Minibinder substitutions against a phage tail assembly chaperone

The target is a phage tail assembly chaperone from Cystobacterineae.

Target sequence: MSLSRGATALHSVTSDTAAQEHRMSNKHKLLAKNRKVAKTIEIDGVKVDIIKPTMGDRLSLIEQARQAGDMNEKNEPTGERGGARLLARIAVCVIHDSETKHPMFSVNDVDELLHESWLEEFAADLSEVFNVSAEKMRGK

Starting minibinder: SGMTLFEAWQRAIREAREAVAALGLPPVSDAQVAFFLLGVLATSSLAIELGSPLTVEDALERMREQGRRFVERERERARQ

Predicted complex (target, then binder):
């Protein structure tokens, strides 16, 4: 017979719900998808954060670029258009609005970003977040 | 050595631009070379984050290989 019926179920739900809500609160804190801000810059008068991509962000970026044909299997851009689209995908990945803290762009903006002169101007700033700490690289 | 992956990438870009100039080819911008080398930067960064024993020197050599392919592409364009 199910233990969830009657007074036992009500008491158990109240007590277990408090403990479960605590565990879920802690779980949500660790799954909050918070991003570290690597730096804040201004693009055409707009203050934006460049975030450090997570492992998942990097995997998604590479997968999207390969699926779209922007990179070949040797991880080379497919022409200048493929390279430009890869840079735009980096911008989508790492640019957050500095005030709202939300991503500024979505994958649907990639082709529009190609028409913005600031994209190329800030290519180095956008790409810098792929830097790996010297500690991980030493001795290898 | 304290060279970072990003610094290696910038170095490879500069070397490829210099190679284009040394061959007398039409000049190229940092952005043109950077676009060509983004894939190897991104995949090298991911590999290292996932625990690959890849060193910055290894990554730089991969970037230089892609830089040589960039220069060869520019040579082919110049012959057309």
């Amino acid at each position: 017979m199910s233990l969830s019926r009657g007074a036992t179920a009500l008491h158990s739900v109240t007590s277990d719900t408090a403990a479960q809500e605590h565990r879920m609160s802690n779980k949500h804190k660790l799954l909050a998808k918070n991003r570290k801000v690597a730096k804040t810059i201004e693009i055409d008068g707009v203050k934006v954060d460049i975030i450090k991509p997570t492992m998942g962000d990097r995997l998604s970026l590479i997968e999207q670029a390969r699926q779209a044909g922007d990179m070949n299997e040797k991880n080379e851009p497919t022409g200048e258009r493929g390279g430009a689209r890869l840079l735009a995908r980096i911008a989508v990945c790492v640019i957050h609005d500095s005030e709202t803290k939300h991503p500024m762009f979505s994958v649907n903006d990639v082709d529009e970003l190609l028409h913005e002169s600031w994209l190329e101007e800030f290519a180095a700033d956008l790409s810098e977040v792929f830097n790996v700490s010297a500690e991980k690289m030493r001795g290898k | 050595s304290g060279m970072t992956l990003f610094e290696a990438w910038q170095r490879a870009i500069r070397e490829a631009r210099e190679a284009v100039a040394a061959l007398g080819l039409p000049p190229v911008s940092d952005a043109q070379v950077a676009f060509f080398l983004l894939g190897v930067l991104a995949t090298s960064s991911l590999a290292i984050e996932l625990g690959s024993p890849l060193t910055v020197e290894d990554a730089l050599e991969r970037m230089r290989e892609q830089g040589r392919r960039f220069v060869e592409r520019e040579r082919e364009r110049a012959r057309q």

All structures here are computed, so every effect on binding is a prediction rather than a measurement.

The first candidate makes the substitution Ala42→Leu in the binder's second helix, where alanine rests against target Phe130. It comes out far ahead of the starting design in the prediction and becomes the template. Leucine keeps that contact and also reaches target Leu61, Ile62 and Ile90, probably filling a hydrophobic pocket that a methyl group leaves mostly empty.

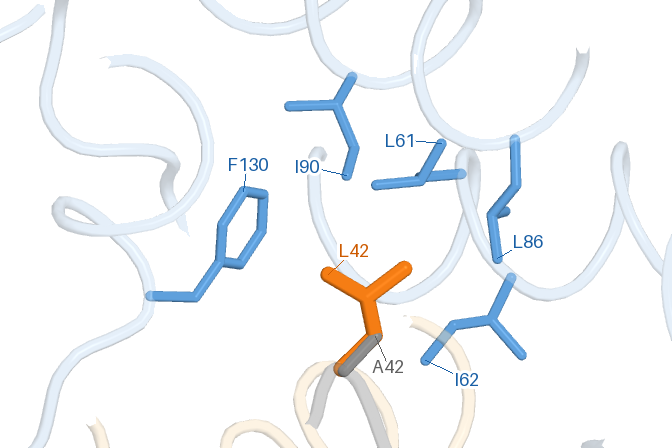
Ala42→Leu, with the old side chain in gray, the new one in orange, and target Leu61, Ile62, Leu86, Ile90 and Phe130 in blue. Dashes in these pictures mark polar contacts in a single prediction; the text goes by what most predictions agree on, which may be fewer bonds.

Trp9→Leu, in the first helix, replaces a ring that lies against target Ser127. The candidate scores below the template. Leucine finds no consistent partner on the target, and binder Leu5 and Val56 lose contact with target Met137, so the cost may arise away from position 9 itself.

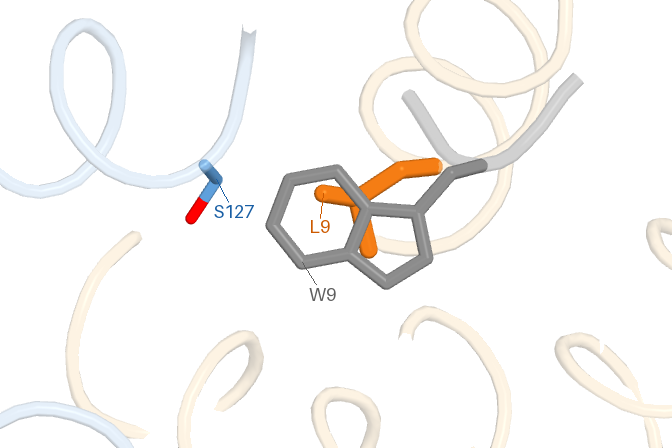
Trp9→Leu beside target Ser127.

Phe36→Tyr adds a hydroxyl to a second-helix ring that touches target Glu76 and Pro77. The substitution is predicted to be neutral, and phenylalanine stays. Tyrosine still meets Pro77, but its hydroxyl gains no hydrogen bond to this target loop.

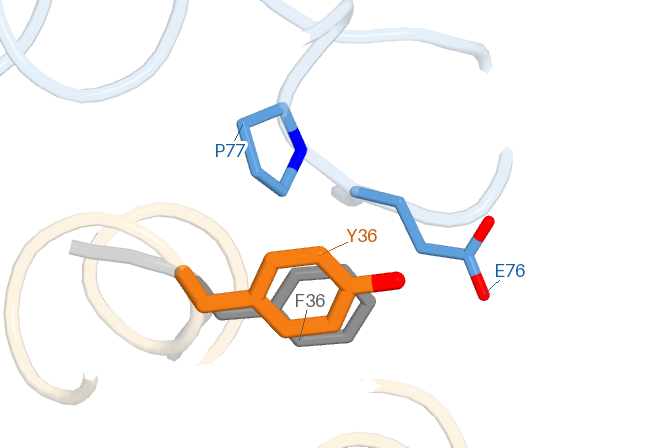
Phe36→Tyr with target Glu76 and Pro77.

Leu5→Thr alters a first-helix residue that packs against target Val132 and Met137 while its backbone hydrogen-bonds to Asn131 and Val132. The modelled interaction gets weaker. Threonine keeps the backbone bonds and adds a hydrogen bond to the Val132 backbone, which apparently does not make up for the lost nonpolar packing.

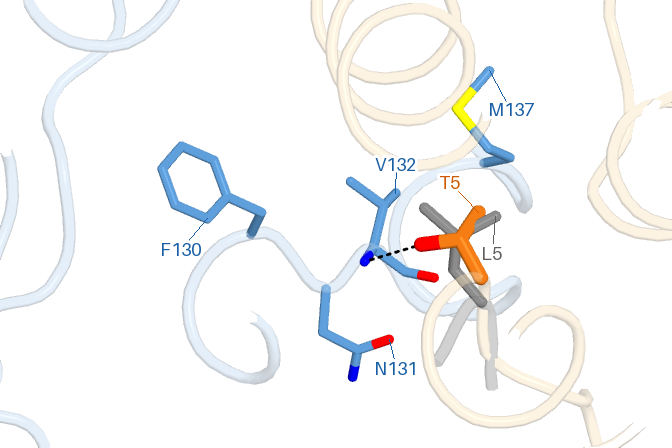
Leu5→Thr near target Asn131, Val132 and Met137.

Gly39→Lys puts a long, charged side chain at a second-helix position that only grazes target Met71, Asn75 and Leu86. It is predicted to be severely damaging. The complex cannot be modelled reliably, so there are no new contacts to interpret. Glycine may let the helix approach the target more closely than lysine allows.

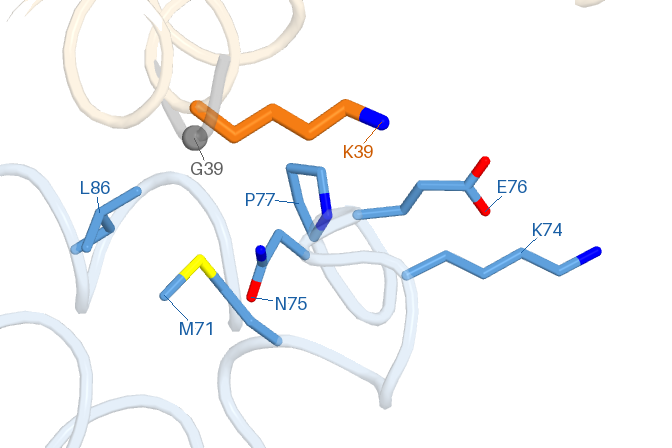
Gly39→Lys among target Met71, Asn75 and Leu86.

Leu42→Tyr changes the binder residue seated among target Leu61, Ile62, Ile90 and Phe130. This candidate falls far behind in the prediction and has no trustworthy bound arrangement. Taken with alanine, it suggests a pocket that rewards leucine's bulk but cannot accommodate a longer, rigid ring with a polar tip.

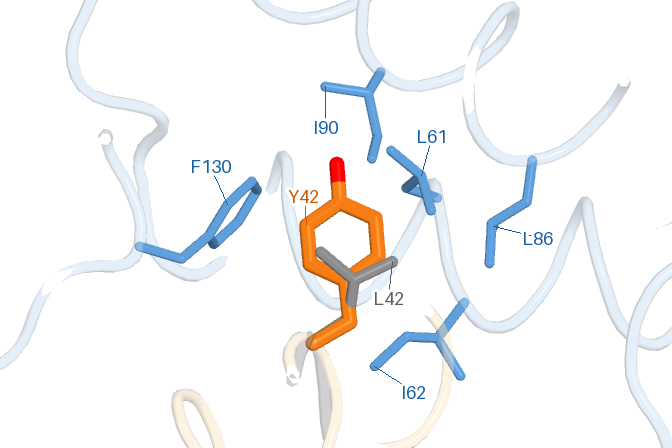
Leu42→Tyr with target Leu61, Ile62, Ile90 and Phe130.

Glu49→Met, late in the second helix, replaces a residue that lies along target Arg58 and forms a salt bridge with Lys136. It scores about level with the template, which keeps glutamate. Methionine packs against target Met55 and Arg58, and this packing may offset the missing charge pair.

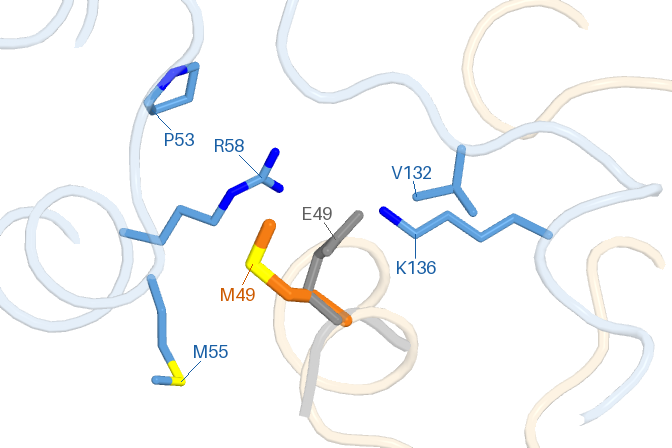
Glu49→Met near target Met55, Arg58 and Lys136.

Phe6→Gln exchanges a first-helix ring that spans target Ala124, Ser127, Glu128 and Asn131 for an amide. The modelled interaction becomes much weaker. Glutamine hydrogen-bonds to the Ala124 backbone and still touches Glu128 and Asn131, but no longer packs against Ala124 or Ser127. A broad, flat ring seems to suit this surface better than a flexible polar group.

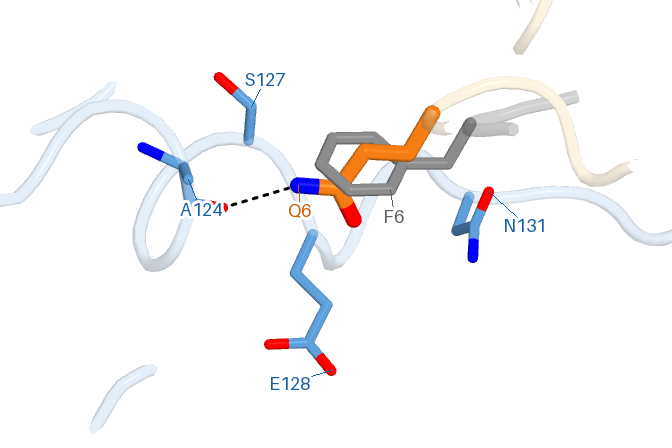
Phe6→Gln against target Ala124, Ser127, Glu128 and Asn131.

Glu49→Pro returns to the binder's contact with target Arg58 and Lys136. The substitution is predicted to be deleterious. Proline touches target Val132 and Met137 instead, and nearby binder Ser45 now bonds to Arg58 through its backbone rather than its side chain. Since methionine gives up the salt bridge without a predicted penalty, distortion of the helix by proline is the likelier cause.

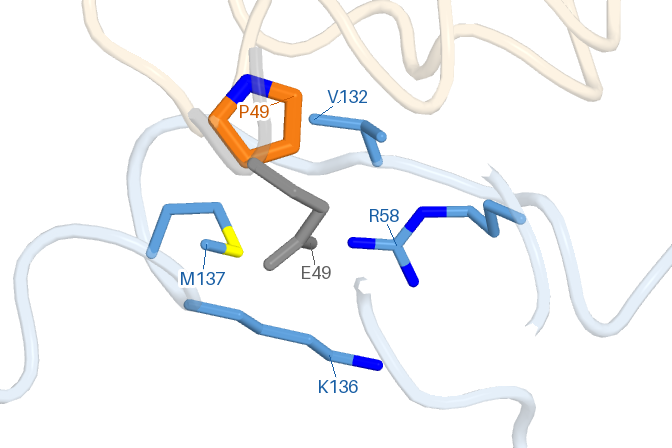
Glu49→Pro with target Arg58, Val132, Lys136 and Met137.

Phe36→Ile puts a branched side chain in place of the binder ring on target Glu76 and Pro77. It is predicted to be tolerated, but is not carried forward. Isoleucine only brushes target Pro77, Gly79 and Glu80, which suggests that the ring's packing on this loop contributes little.

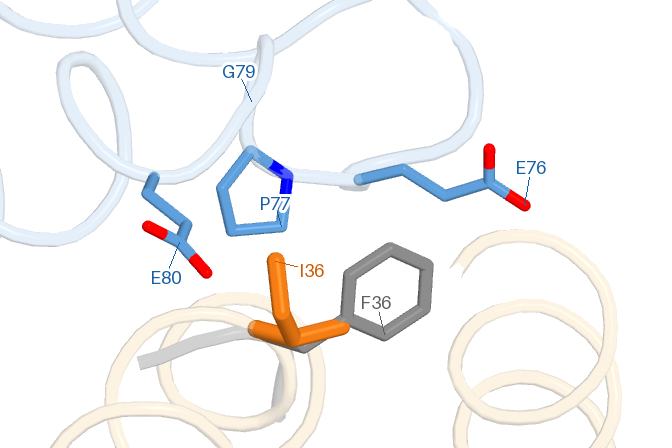
Phe36→Ile near target Glu76, Pro77, Gly79 and Glu80.

Leu41→Tyr lengthens a second-helix residue that scarcely reaches target Ser127 and Phe130. The candidate scores above the template and replaces it. Tyrosine packs against both residues and hydrogen-bonds to the backbone of target Ser127 and Asn131. Its ring appears to bridge the gap and anchor the hydroxyl at the end of a target helix, outweighing some lost packing at binder Leu5 and Leu42.

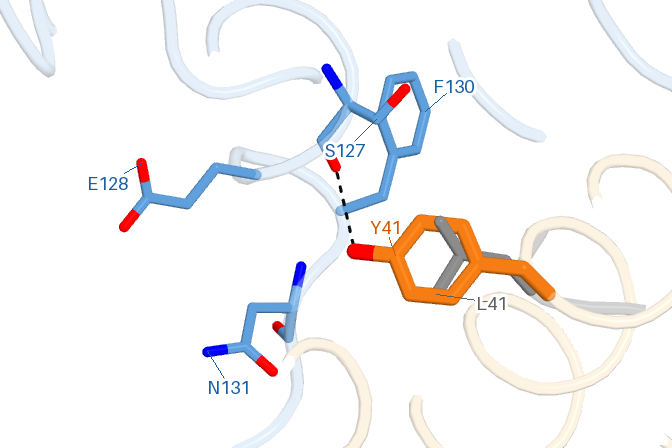
Leu41→Tyr beside target Ser127, Phe130 and Asn131.

Tyr41→Met swaps that ring, with its packing and its bonds to the target backbone, for a flexible thioether. The result is far behind in the prediction. Like leucine, methionine makes only glancing contact with target Ser127 and Phe130. This supports a role for tyrosine's reach and hydrogen bonding, though it does not separate the two.

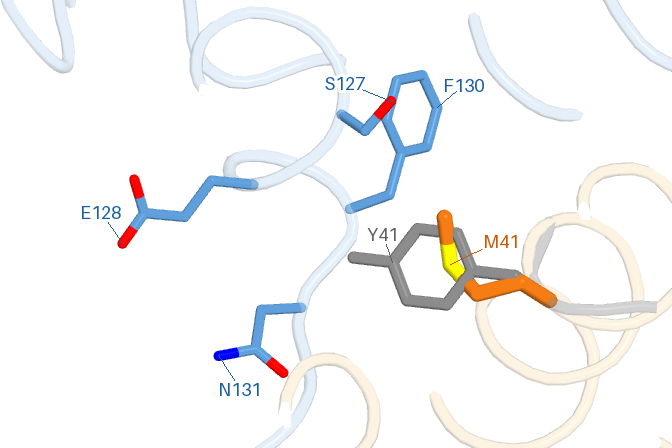
Tyr41→Met beside target Ser127, Phe130 and Asn131.

Trp9→Ala trims the binder side chain on target Ser127 to a methyl group. The modelled interaction is essentially unchanged, and the template keeps tryptophan. Alanine has no stable target contact, just as leucine had none, so contacts at this position do not explain their different outcomes. The template now has Tyr41 on Ser127, which might make tryptophan dispensable.

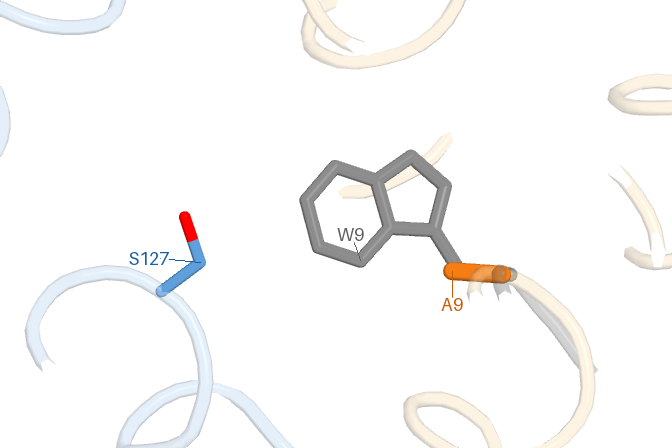
Trp9→Ala next to target Ser127.

Phe6→Asn places a short amide where the binder's ring covers target Ala124, Ser127, Glu128 and Asn131. It is predicted to be strongly deleterious. Only the Asn131 contacts survive, and binder Thr4 loses its hydrogen bond to that residue. As with glutamine, reduced coverage of the target helix is the probable cause.

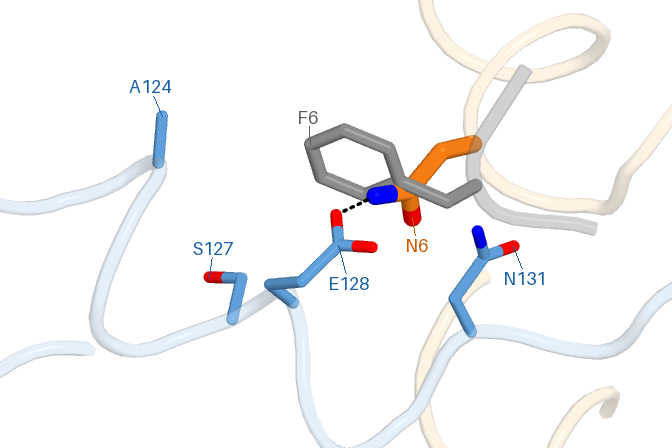
Phe6→Asn with target Ala124, Ser127, Glu128 and Asn131.

Val40→Ser introduces a hydroxyl at a second-helix position on the fringe of target Lys74 and Asn75. The candidate comes out roughly even in the prediction, so valine remains. Serine just skims Asn75, consistent with a position that adds little to the interface.

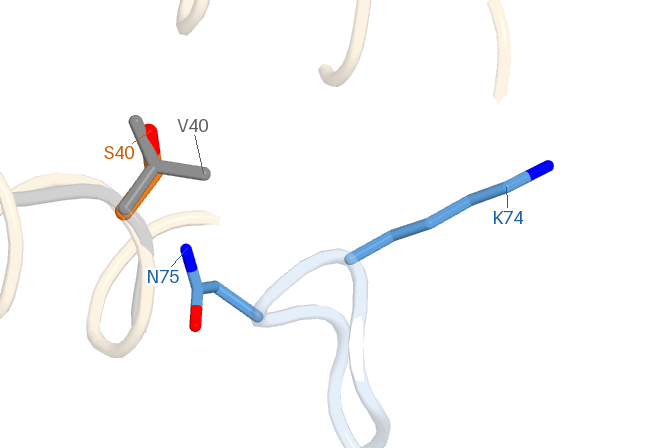
Val40→Ser near target Lys74 and Asn75.

Phe35→His changes a second-helix ring that sits against target Gly83, Ala84, Leu87 and Glu120. The substitution is predicted to be advantageous and joins the template. Histidine retains the packing on Gly83 and Ala84, gives up Leu87 and hydrogen-bonds to Glu120. A polar ring plausibly suits a site where nonpolar surface borders a carboxylate.

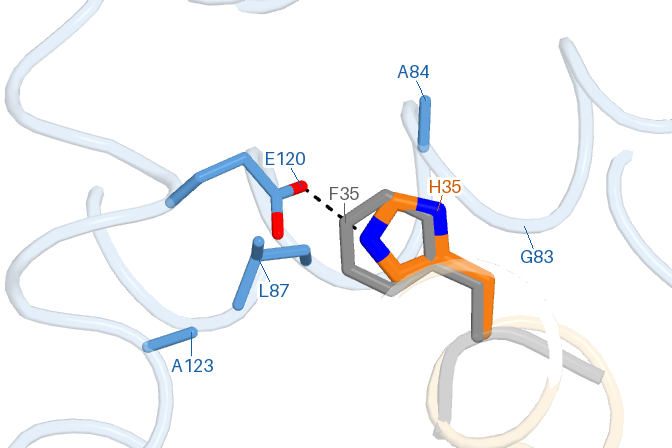
Phe35→His among target Gly83, Ala84, Leu87 and Glu120.

Asp58→Glu extends a residue in the binder's third helix that has no persistent contact with the target. Its predicted effect is neutral, and it is not adopted. Glutamate carries the same charge and likewise stays off the interface.

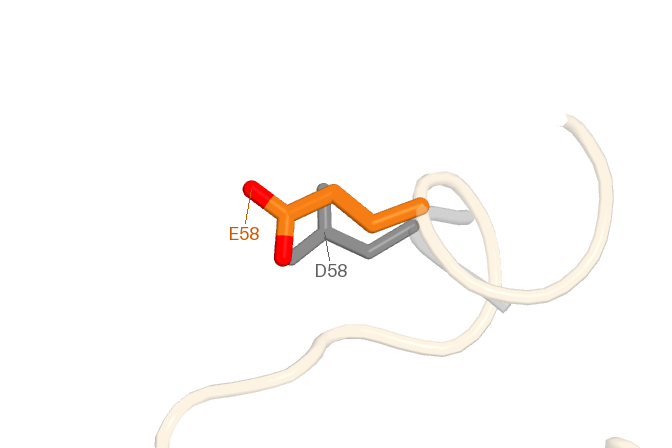
Asp58→Glu, with no target residue near enough to draw.

Phe6→Arg brings a positive charge to the binder position that packs against target Ser127, Glu128 and Asn131. The candidate scores far below the template. Arginine forms a salt bridge with Glu128 but loses the packing on Ser127 and Glu128, and binder Thr4 again loses its bond to Asn131. Charge pairing seems a poor replacement for the ring.

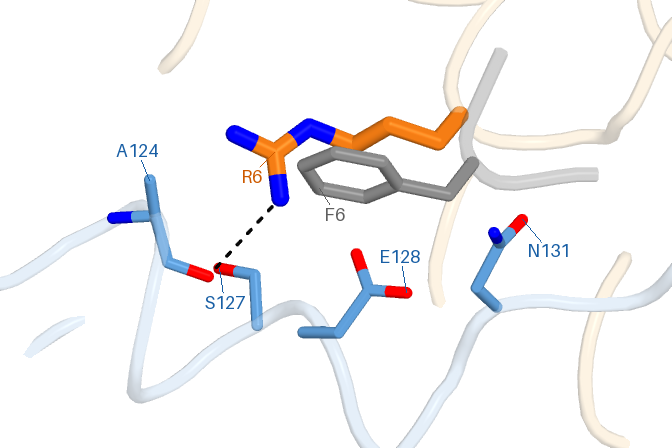
Phe6→Arg against target Ser127, Glu128 and Asn131.

The best design overall combines Ala42→Leu, Leu41→Tyr and Phe35→His. It comes out far ahead of the starting minibinder in the prediction, and its interface is modelled with confidence.

Final minibinder: SGMTLFEAWQRAIREAREAVAALGLPPVSDAQVAHFLLGVYLTSSLAIELGSPLTVEDALERMREQGRRFVERERERARQ

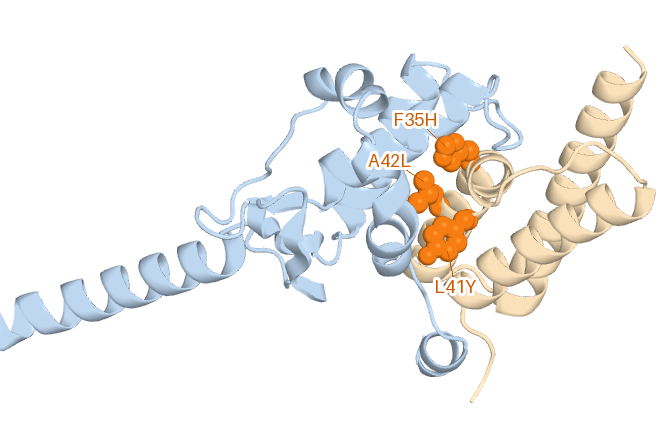
The whole final complex, with the target in pale blue, the binder in pale orange, and binder His35, Tyr41 and Leu42 as orange spheres.

The predictions favor a binder whose second helix places leucine at position 42, in the hydrophobic pocket by target Ile90 and Phe130, and tyrosine at 41, where it can both pack and bond to the target backbone. At binder position 35 they prefer a ring that can hydrogen-bond to target Glu120. In the first helix they favor phenylalanine at 6, across target Ser127, Glu128 and Asn131, and a nonpolar side chain such as leucine at 5, against target Val132.

Binder positions 36, 40 and 58 tolerate the substitutions tried, 49 accepts glutamate or methionine, and 9 gives mixed results. The predictions argue against lysine in place of Gly39, tyrosine at 42, methionine at 41 and proline at 49, and against trading the packing at 5 or 6 for a polar side chain, even one that gains a hydrogen bond or salt bridge.